We start from an antibody Fv, a heavy and a light variable domain that together cup one face of a small protein. The target is a rhodanese-related sulfurtransferase from Pedobacter, or possibly one domain of it. What follows rests on modelled structures and predicted changes in binding; nothing here has been measured in a lab.

The target sequence: MEILKWLTDWYKSNCDGDWEHSYGIKINTLDNPGWFVGIDLVDTKKDGKIINIKVDNTDDDWYSIKSEGSVFEGYGDSSKLPLLISKFKEFVESSNVQVLK

The starting binder, heavy chain and then light chain: VH: DVQLQESGPSLVKPSQTLSLTCSVTGDVDSVNLVSWIRKFPGNRLEYMGFVVLSGGKYYNPSLKSRISITRDTSKNQYYLDLNSVTTEDTATYYCANDNFDYWGQGTLVTVSA VL: DIVLTQSPATLSVTPGNSVSLSCRASQSVYMHLHWYQQKSHESPRLLIKYANQLQSGIPSRFSGSGSGTDFTLSINSVETEDFGMYFCQQSDEEPLTFGGGTKLEIK

Predicted structure:
Amino acid sequence: MEILKWLTDWYKSNCDGDWEHSYGIKINTLDNPGWFVGIDLVDTKKDGKIINIKVDNTDDDWYSIKSEGSVFEGYGDSSKLPLLISKFKEFVESSNVQVLK
Amino acid sequence: DVQLQESGPSLVKPSQTLSLTCSVTGDVDSVNLVSWIRKFPGNRLEYMGFVVLSGGKYYNPSLKSRISITRDTSKNQYYLDLNSVTTEDTATYYCANDNFDYWGQGTLVTVSA
Amino acid sequence: DIVLTQSPATLSVTPGNSVSLSCRASQSVYMHLHWYQQKSHESPRLLIKYANQLQSGIPSRFSGSGSGTDFTLSINSVETEDFGMYFCQQSDEEPLTFGGGTKLEIK
Repeated sequence: MEILKWLTDWYKSNCDGDWEHSYGIKINTLDNPGWFVGIDLVDTKKDGKIINIKVDNTDDDWYSIKSEGSVFEGYGDSSKLPLLISKFKEFVESSNVQVLK
Repeated sequence: DVQLQESGPSLVKPSQTLSLTCSVTGDVDSVNLVSWIRKFPGNRLEYMGFVVLSGGKYYNPSLKSRISITRDTSKNQYYLDLNSVTTEDTATYYCANDNFDYWGQGTLVTVSA
Repeated sequence: DIVLTQSPATLSVTPGNSVSLSCRASQSVYMHLHWYQQKSHESPRLLIKYANQLQSGIPSRFSGSGSGTDFTLSINSVETEDFGMYFCQQSDEEPLTFGGGTKLEIK
């Protein structure tokens, strides 16, 4: 609930009449089951920001997060959707510390 | 830089399983996902699917009953199995990384009796 | 599936002239449209990502424009090395799909 409200607020904060017609958020399911979360970063505060995290414990406990600057891409097993969104939140909020400087 | 290379048989008989390997070398830690794409005679490209880590897979619905894409993390190898092939599966098969900025050289597989 | 329609199917050009290649999507793909070049006996080569971002190592004579359903790849002052096939590809919706291609050939 709180993480979905956070994502909703983040999405709304990036809607400026142009961004939401060119970019957005995708949440899809995978085969053998799992989640994909794709979030466009172009023209957001995280445009151009890099992350690469891989966690591969078991076939039922894994996720990965990657951005090369234009899109945040998260993949995870069937239980990982909240975690993927939480990792996006962490990714976004890490730049809040830099802004306060 | 990343290098990808396809390997496997160039000739497969109808009804058999086509099995290919994509070997990844170089900056292997930068590759989170490998896709398989094939190019038919006549220049039509078809996205077949991907595997990410040991769990995440996506298969094109047109192939879902026949395709398996797997990974061996210790070898940095990615595998394509396509079951019950027909002559219509004759194509050049490619593997590519996350953003399709690195592709293998492609391997022509002919399905013929 | 999202259908990408490329036109023209073949484009003949004298080196030094400029060209534009069209890709039309059957529904909006936003900015999730990418362009590739494929020469004979080579693998596809990424040229443009996210409609208008030039891939590293690609000559600046290549550029992309458009959004939604209508996209254009432009090549200023075509060089002899540019002849070959050009494909658009969408990443907005699974399955990922490619256009039918445009063959760029010497006039």

Residues are numbered sequentially along each chain. Binder residues carry the prefix H: or L:, and target residues are called the target's.

The site is strongly charged. The target offers lysines at K26, K54 and K66 and acids at D31, D40, D56 and E68, with the aromatic residues W62, Y63 and Y75 among them. In the starting model, the heavy chain covers most of this surface. H:D98 forms a salt bridge with the target's K66, H:K64 forms one with D31, and the CDR-H2 loop lies over the stretch from K54 to S64. The light chain holds the other side: L:Y30 and L:M31 pack around H21 and S22, L:H32 hydrogen-bonds to D40, L:Y50 and L:Q53 meet S70, and L:D92 pairs with K26.

Trial 1 is H:N32->D, in CDR-H1. After this replacement, the binder is predicted to bind more tightly. The asparagine hydrogen-bonds to the target's N52 and packs against K54 and K66. The aspartate keeps all of that and adds salt bridges to both lysines. The likely reason is charge: a negative side chain suits a spot between two positive ones better than a neutral one of nearly the same size. H:D32 joins the baseline.

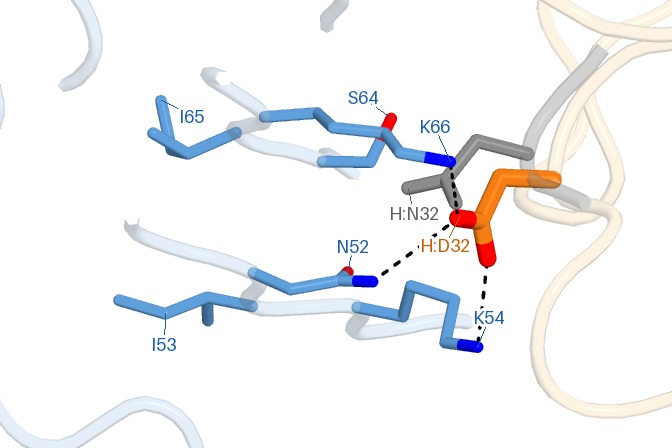
H:N32->D with the target's N52, I53, K54, S64, I65 and K66; the old side chain is gray, the new one orange and the target's residues blue. Dashes in these pictures mark polar contacts in a single prediction; the text counts only contacts that most of the models share.

Trial 2 is H:S54->G, in CDR-H2. The interface with the target after this replacement is plausibly less stable. In the baseline, H:S54 hydrogen-bonds to the target's S64. Glycine has no side chain to do so, and it only grazes D56, D59 and W62. H:D32 also loses its hydrogen bond to N52, while H:V52 gains packing on W62. The missing side chain probably accounts for part of the predicted loss. The serine stays.

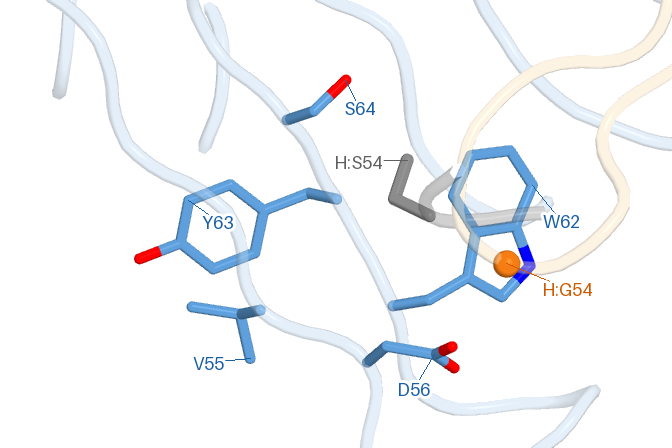
H:S54->G with the target's V55, D56, W62, Y63 and S64.

Trial 3 is H:Y58->L, near the end of CDR-H2. Of the two, the baseline and the variant, the better binder of the target is predicted to be the variant. The tyrosine does little in the baseline, making only slight contact with the target's D31. The leucine packs on L30 instead. A plausible reading is that a greasy side chain gains more from a greasy neighbor than the tyrosine gains from brushing an acid. H:L58 is carried forward alongside H:D32.

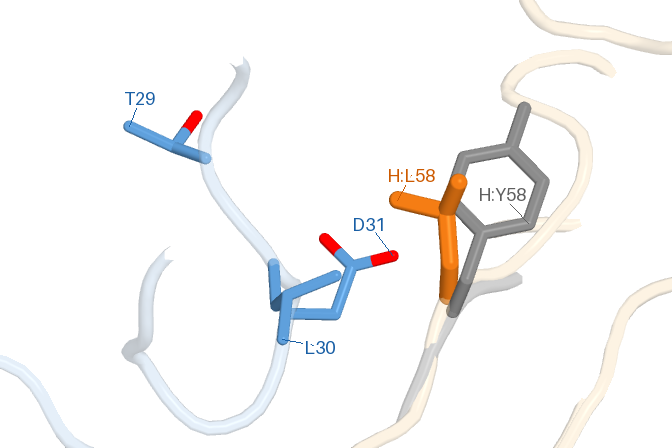
H:Y58->L with the target's T29, L30 and D31.

Trial 4 is L:Y50->R, in CDR-L2. Compared with the baseline, this replacement is predicted to reduce affinity for the target by a large margin. The tyrosine packs on the target's S70. The arginine makes only marginal contact with S70 and V71, and the model shows no acidic partner for its positive charge. Losing the aromatic packing without gaining a salt bridge probably hurts, though these few contacts seem too modest to explain so large a drop. The baseline is unchanged.

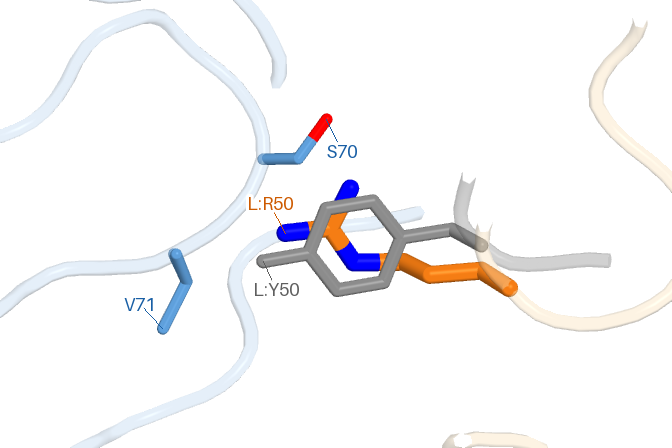
L:Y50->R with the target's S70 and V71.

Trial 5 is L:Y30->V, in CDR-L1. It seems to diminish affinity, and the predicted loss is large. The tyrosine packs on the target's H21 and S22; the valine still packs on S22 but no longer on H21. Valine is much smaller, so the simplest inference is that it cannot cover the same surface. A little extra packing of H:D32 on K54 does not appear to compensate. The tyrosine is kept.

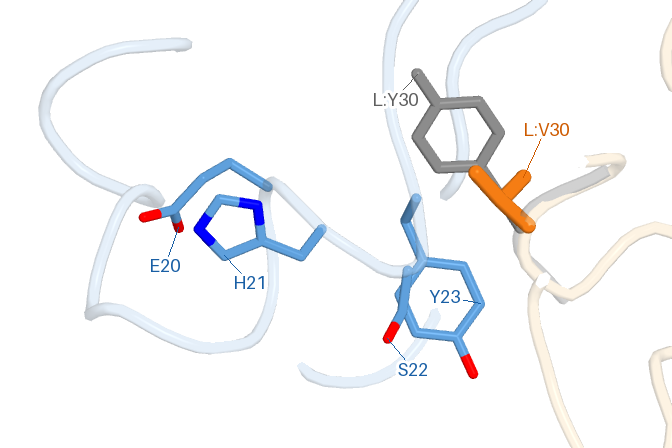
L:Y30->V with the target's E20, H21, S22 and Y23.

Trial 6 is H:S54->N, a return to the middle of CDR-H2. After this replacement, the binder is expected to bind more loosely. The contacts alone would not suggest it. The serine's hydrogen bond to the target's S64 goes, but the asparagine side chain forms one to the backbone of Y63 and packs on W62, and H:D32 gains packing on K54. On paper that is a fair exchange, so the listed contacts leave the predicted loss unexplained. The serine stays in place.

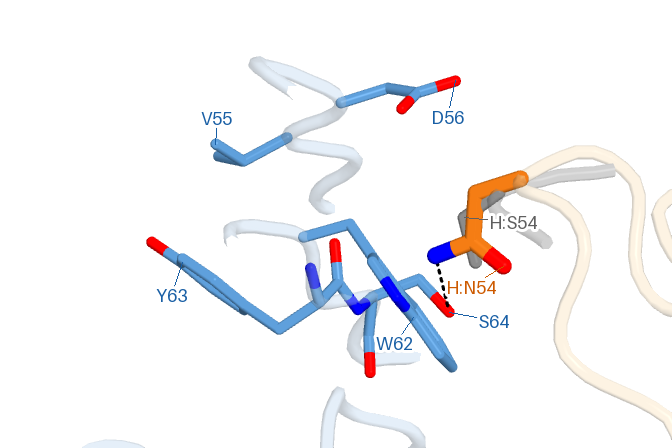
H:S54->N with the target's V55, D56, W62, Y63 and S64.

Trial 7 is H:V52->Y, two positions earlier in the same loop. The interface with the target after this replacement is plausibly far less stable. The valine packs on the target's Y75. The tyrosine still does, and adds both packing and a hydrogen bond at S64. The costs appear next door: H:D32 loses its hydrogen bond to N52 and its packing on K66, and H:S54 loses its hydrogen bond to S64. Perhaps the much larger side chain disturbs neighbors that were already well placed. The valine remains in the baseline.

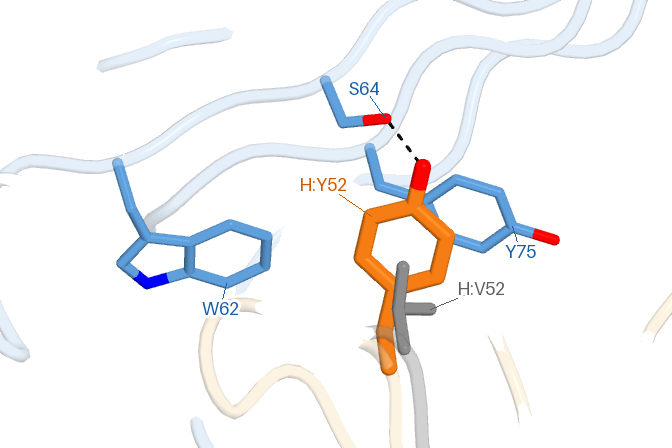
H:V52->Y with the target's W62, S64 and Y75.

Trial 8 is H:S54->P, at the position already tried with glycine and asparagine. Of the two, the baseline and the variant, the better binder of the target is predicted to be the variant. The serine's one hydrogen bond to the target's S64 gives way to packing across D56, W62, Y63 and S64, and the backbone of the neighboring H:L53 now hydrogen-bonds to S64. There is a price, since H:R71 loses its salt bridge with D56. The compact, nonpolar proline ring probably suits a surface that includes two aromatic residues. H:P54 enters the baseline, with H:D32 and H:L58.

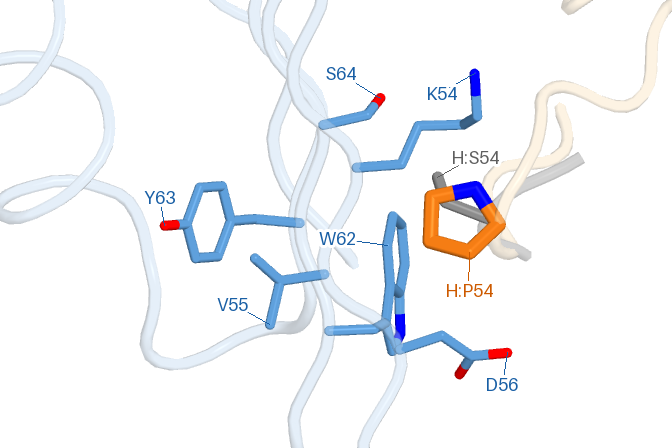
H:S54->P with the target's K54, V55, D56, W62, Y63 and S64.

Trial 9 is L:Q53->L, in CDR-L2. Compared with the baseline, this replacement is predicted to preserve affinity for the target. The glutamine hydrogen-bonds to the target's S70, while the leucine merely skims V42 and S70. Losing that bond at no visible cost suggests that it contributes little in the model. With no predicted gain, the glutamine stays.

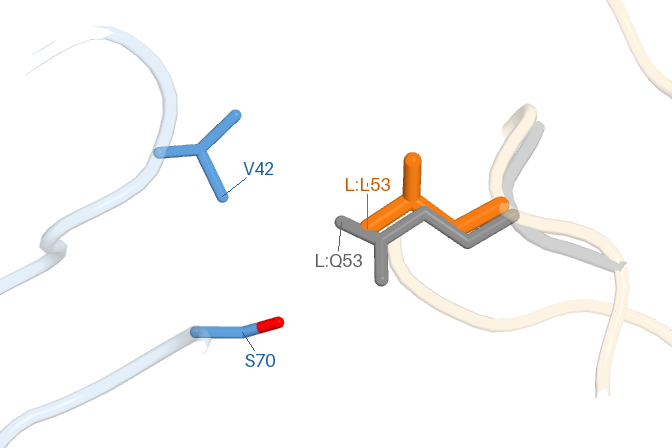
L:Q53->L with the target's V42 and S70.

Trial 10 is H:P54->Y. It seems to diminish predicted affinity, and by a wide margin. The proline packs on the target's D56, W62, Y63 and S64. The tyrosine packs on D56, T58 and D59 instead, with its backbone hydrogen-bonding to D56. Around it, H:L53 loses its backbone hydrogen bond to S64, and H:D32 trades its hydrogen bond to N52 for one to S64 and stops packing on K66. The larger side chain probably does not fit where the proline sits, so contact shifts away from W62 and Y63. The proline stays.

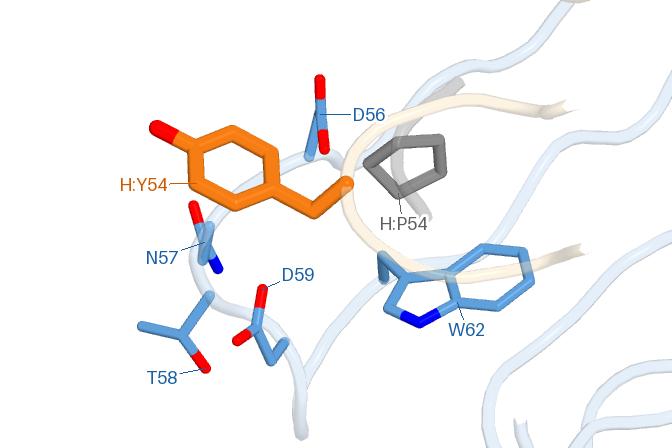
H:P54->Y with the target's D56, N57, T58, D59 and W62, the old binder laid onto the new pose.

Trial 11 is L:Y30->R, at the position where valine was tried. After this replacement, the binder is predicted to bind about as well as before. The arginine gives up the tyrosine's packing on the target's H21 but keeps S22, reaches Y23 and K26, and forms a salt bridge with D40. It also brings its positive charge close to that of K26. A long side chain can apparently replace the tyrosine's contacts with others, the favorable and unfavorable charges perhaps offsetting each other. The baseline keeps its tyrosine.

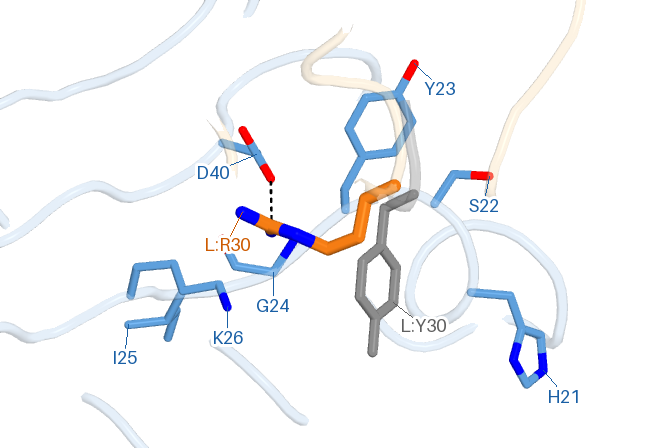
L:Y30->R with the target's H21, S22, Y23, G24, I25, K26 and D40.

Trial 12 is L:D92->Q, in CDR-L3. The interface with the target after this replacement is plausibly about as stable as before. That is notable, because the aspartate has both a salt bridge and a backbone hydrogen bond to the target's K26, and the glutamine has neither, making only faint contact. The backbone of the adjacent L:S91 does pick up a hydrogen bond to K26, which may soften the loss. The aspartate is retained.

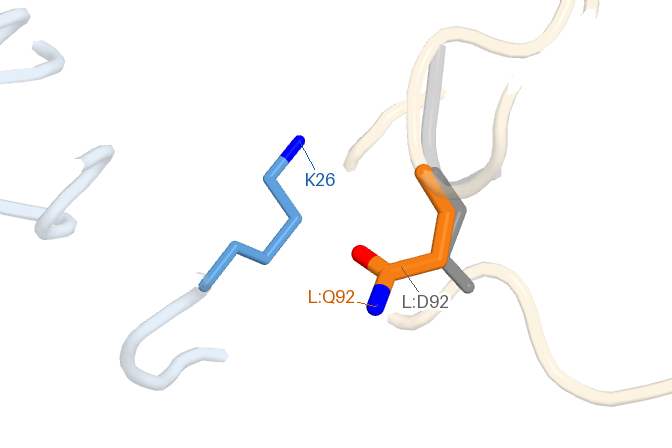
L:D92->Q with the target's K26.

Trial 13 is H:P54->K. Of the two, the baseline and the variant, the better binder of the target is predicted to be the baseline, by a wide margin. The lysine side chain hydrogen-bonds to the backbone of the target's D56 and N57 and packs on D56, but the proline's packing on W62, Y63 and S64 is gone. The model shows no salt bridge, despite the acids nearby. As with tyrosine here, H:L53 loses its backbone hydrogen bond to S64 and H:D32 lets go of N52. New polar contacts evidently do not make up for the lost packing. The proline holds its place.

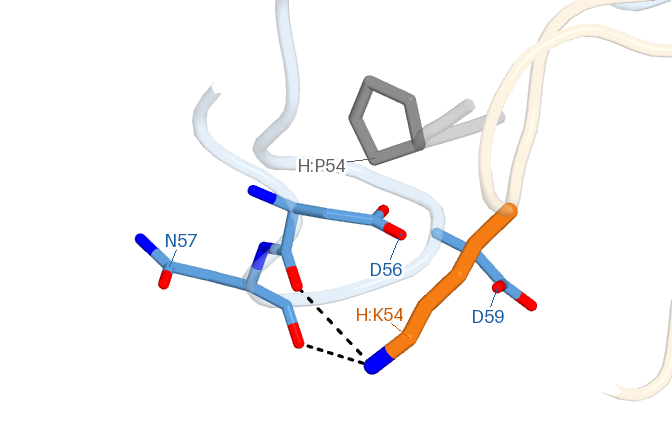
H:P54->K with the target's D56, N57 and D59, the old binder laid onto the new pose.

Trial 14 is H:Y59->P, at the end of CDR-H2. Compared with the baseline, this replacement is predicted to reduce affinity for the target strongly. The tyrosine packs on the target's D31 and its backbone hydrogen-bonds to the same residue. The proline keeps the packing but loses the bond, which fits the limited hydrogen-bonding ability of a proline backbone. Nearby, H:L58 stops packing on L30 and H:K57 stops packing on D31. The tyrosine stays.

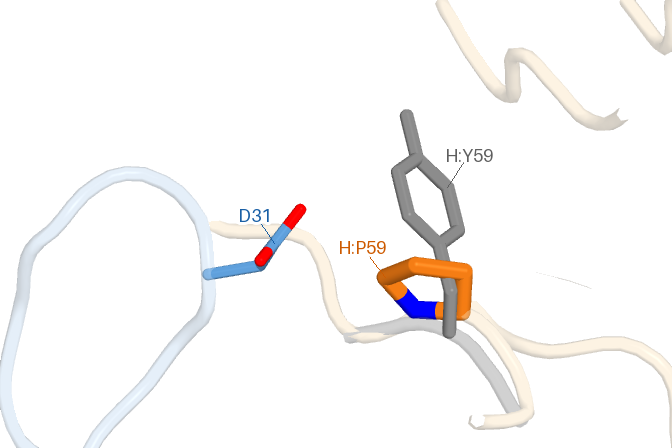
H:Y59->P with the target's D31.

Trial 15 is H:L53->F, in CDR-H2. It seems to leave predicted affinity intact. The backbone hydrogen bond to the target's S64 survives, and the phenylalanine adds packing on K54 and D56. In return, H:P54 loses its packing on Y63 and S64, and H:D32 loses its hydrogen bond to N52. Those gains and losses may roughly cancel. The leucine remains.

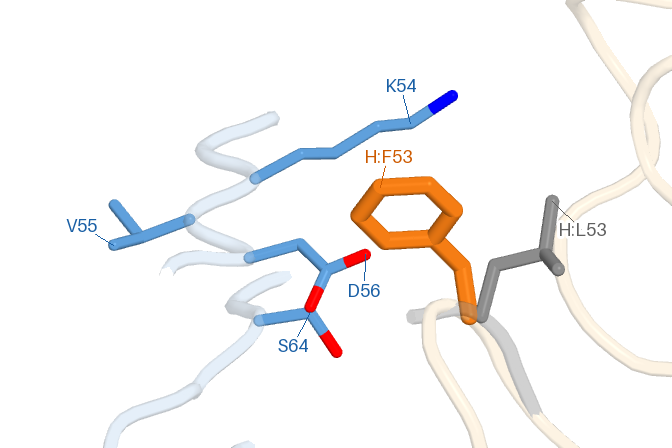
H:L53->F with the target's K54, V55, D56 and S64.

Trial 16 is H:L33->D, next to the aspartate from the first trial. After this replacement, the binder is expected to bind more loosely. The leucine has only light contact with the target's Y75. The new aspartate forms a salt bridge with K66, yet H:D32 loses its packing on that same lysine and H:P54 loses its packing on S64. With H:D32 and H:D98 already pairing with K66, a third acid probably adds little. The leucine is kept.

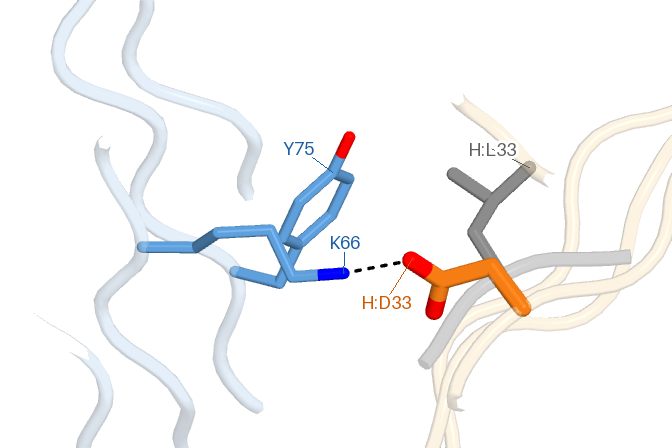
H:L33->D with the target's K66 and Y75.

Trial 17 is H:K57->L, in CDR-H2. The interface with the target after this replacement is plausibly about as stable as before. The backbone hydrogen bonds to the target's D31 and N32 persist, as does the packing on N32; only the packing on D31 disappears. Since the backbone does much of the work here, the side chain may matter less. The lysine stays.

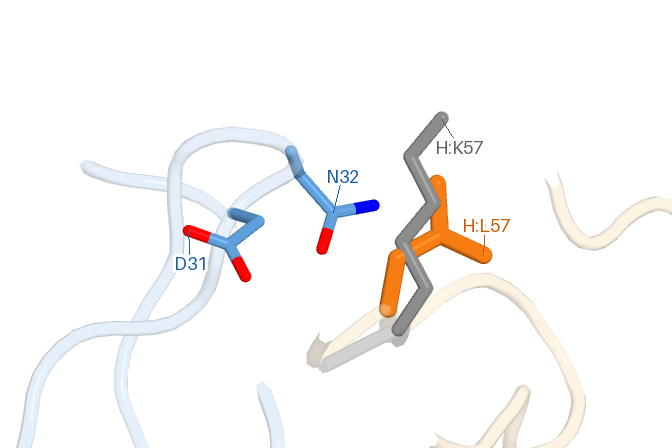
H:K57->L with the target's D31 and N32.

Trial 18 is H:L33->M. Of the two, the baseline and the variant, the better binder of the target is predicted to be neither. The methionine packs on the target's Y75, where the leucine had only light contact. Both are nonpolar and similar in size, which fits so small an effect. The baseline keeps its leucine.

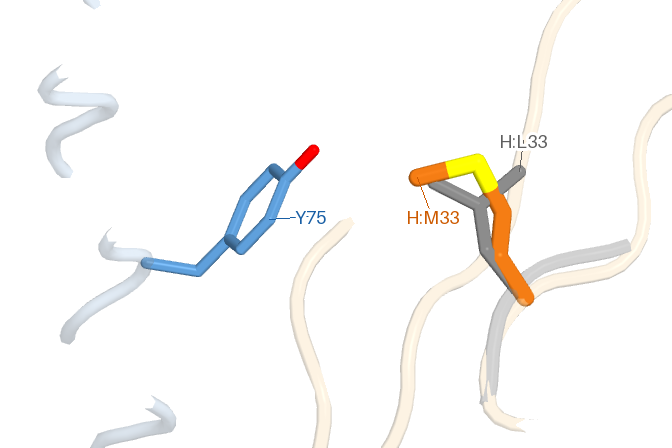
H:L33->M with the target's Y75.

The best design overall is therefore the one reached in trial 8, carrying H:N32->D, H:S54->P and H:Y58->L. It is predicted to bind far better than the starting design, and its modelled interface is a confident one.

The final binder, heavy chain and then light chain: VH: DVQLQESGPSLVKPSQTLSLTCSVTGDVDSVDLVSWIRKFPGNRLEYMGFVVLPGGKLYNPSLKSRISITRDTSKNQYYLDLNSVTTEDTATYYCANDNFDYWGQGTLVTVSA VL: DIVLTQSPATLSVTPGNSVSLSCRASQSVYMHLHWYQQKSHESPRLLIKYANQLQSGIPSRFSGSGSGTDFTLSINSVETEDFGMYFCQQSDEEPLTFGGGTKLEIK

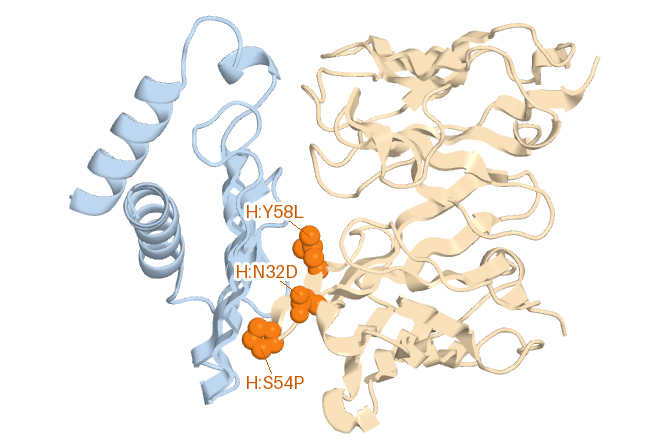
The whole final complex, with the target in pale blue, the binder in pale orange and the side chains that differ from the start as orange spheres.

What does this target want from a binder? Above all, the predictions favor a CDR-H2 loop that fits closely. At H:54 they favor a small, nonpolar proline against the target's D56, W62, Y63 and S64; glycine, asparagine, tyrosine and lysine all fare worse than the residue they replace. At H:52 a compact valine facing Y75 is preferred to tyrosine. At H:58 a leucine meeting L30 is favored over tyrosine, and at H:59 it pays to avoid proline and keep the backbone bond to D31.

In CDR-H1, the predictions favor an acid at H:32, between K54 and K66, but not a second one at H:33, where leucine or methionine serves equally well. On the light chain, L:50 calls for the aromatic tyrosine rather than arginine, and L:30 for a side chain with reach: tyrosine or arginine, not valine. The predictions are more tolerant at H:53, H:57, L:53 and L:92, where the single replacements tried make little difference. The broader caution is that an added hydrogen bond or salt bridge is no guarantee of a better prediction, especially when its neighbors lose contacts they already had.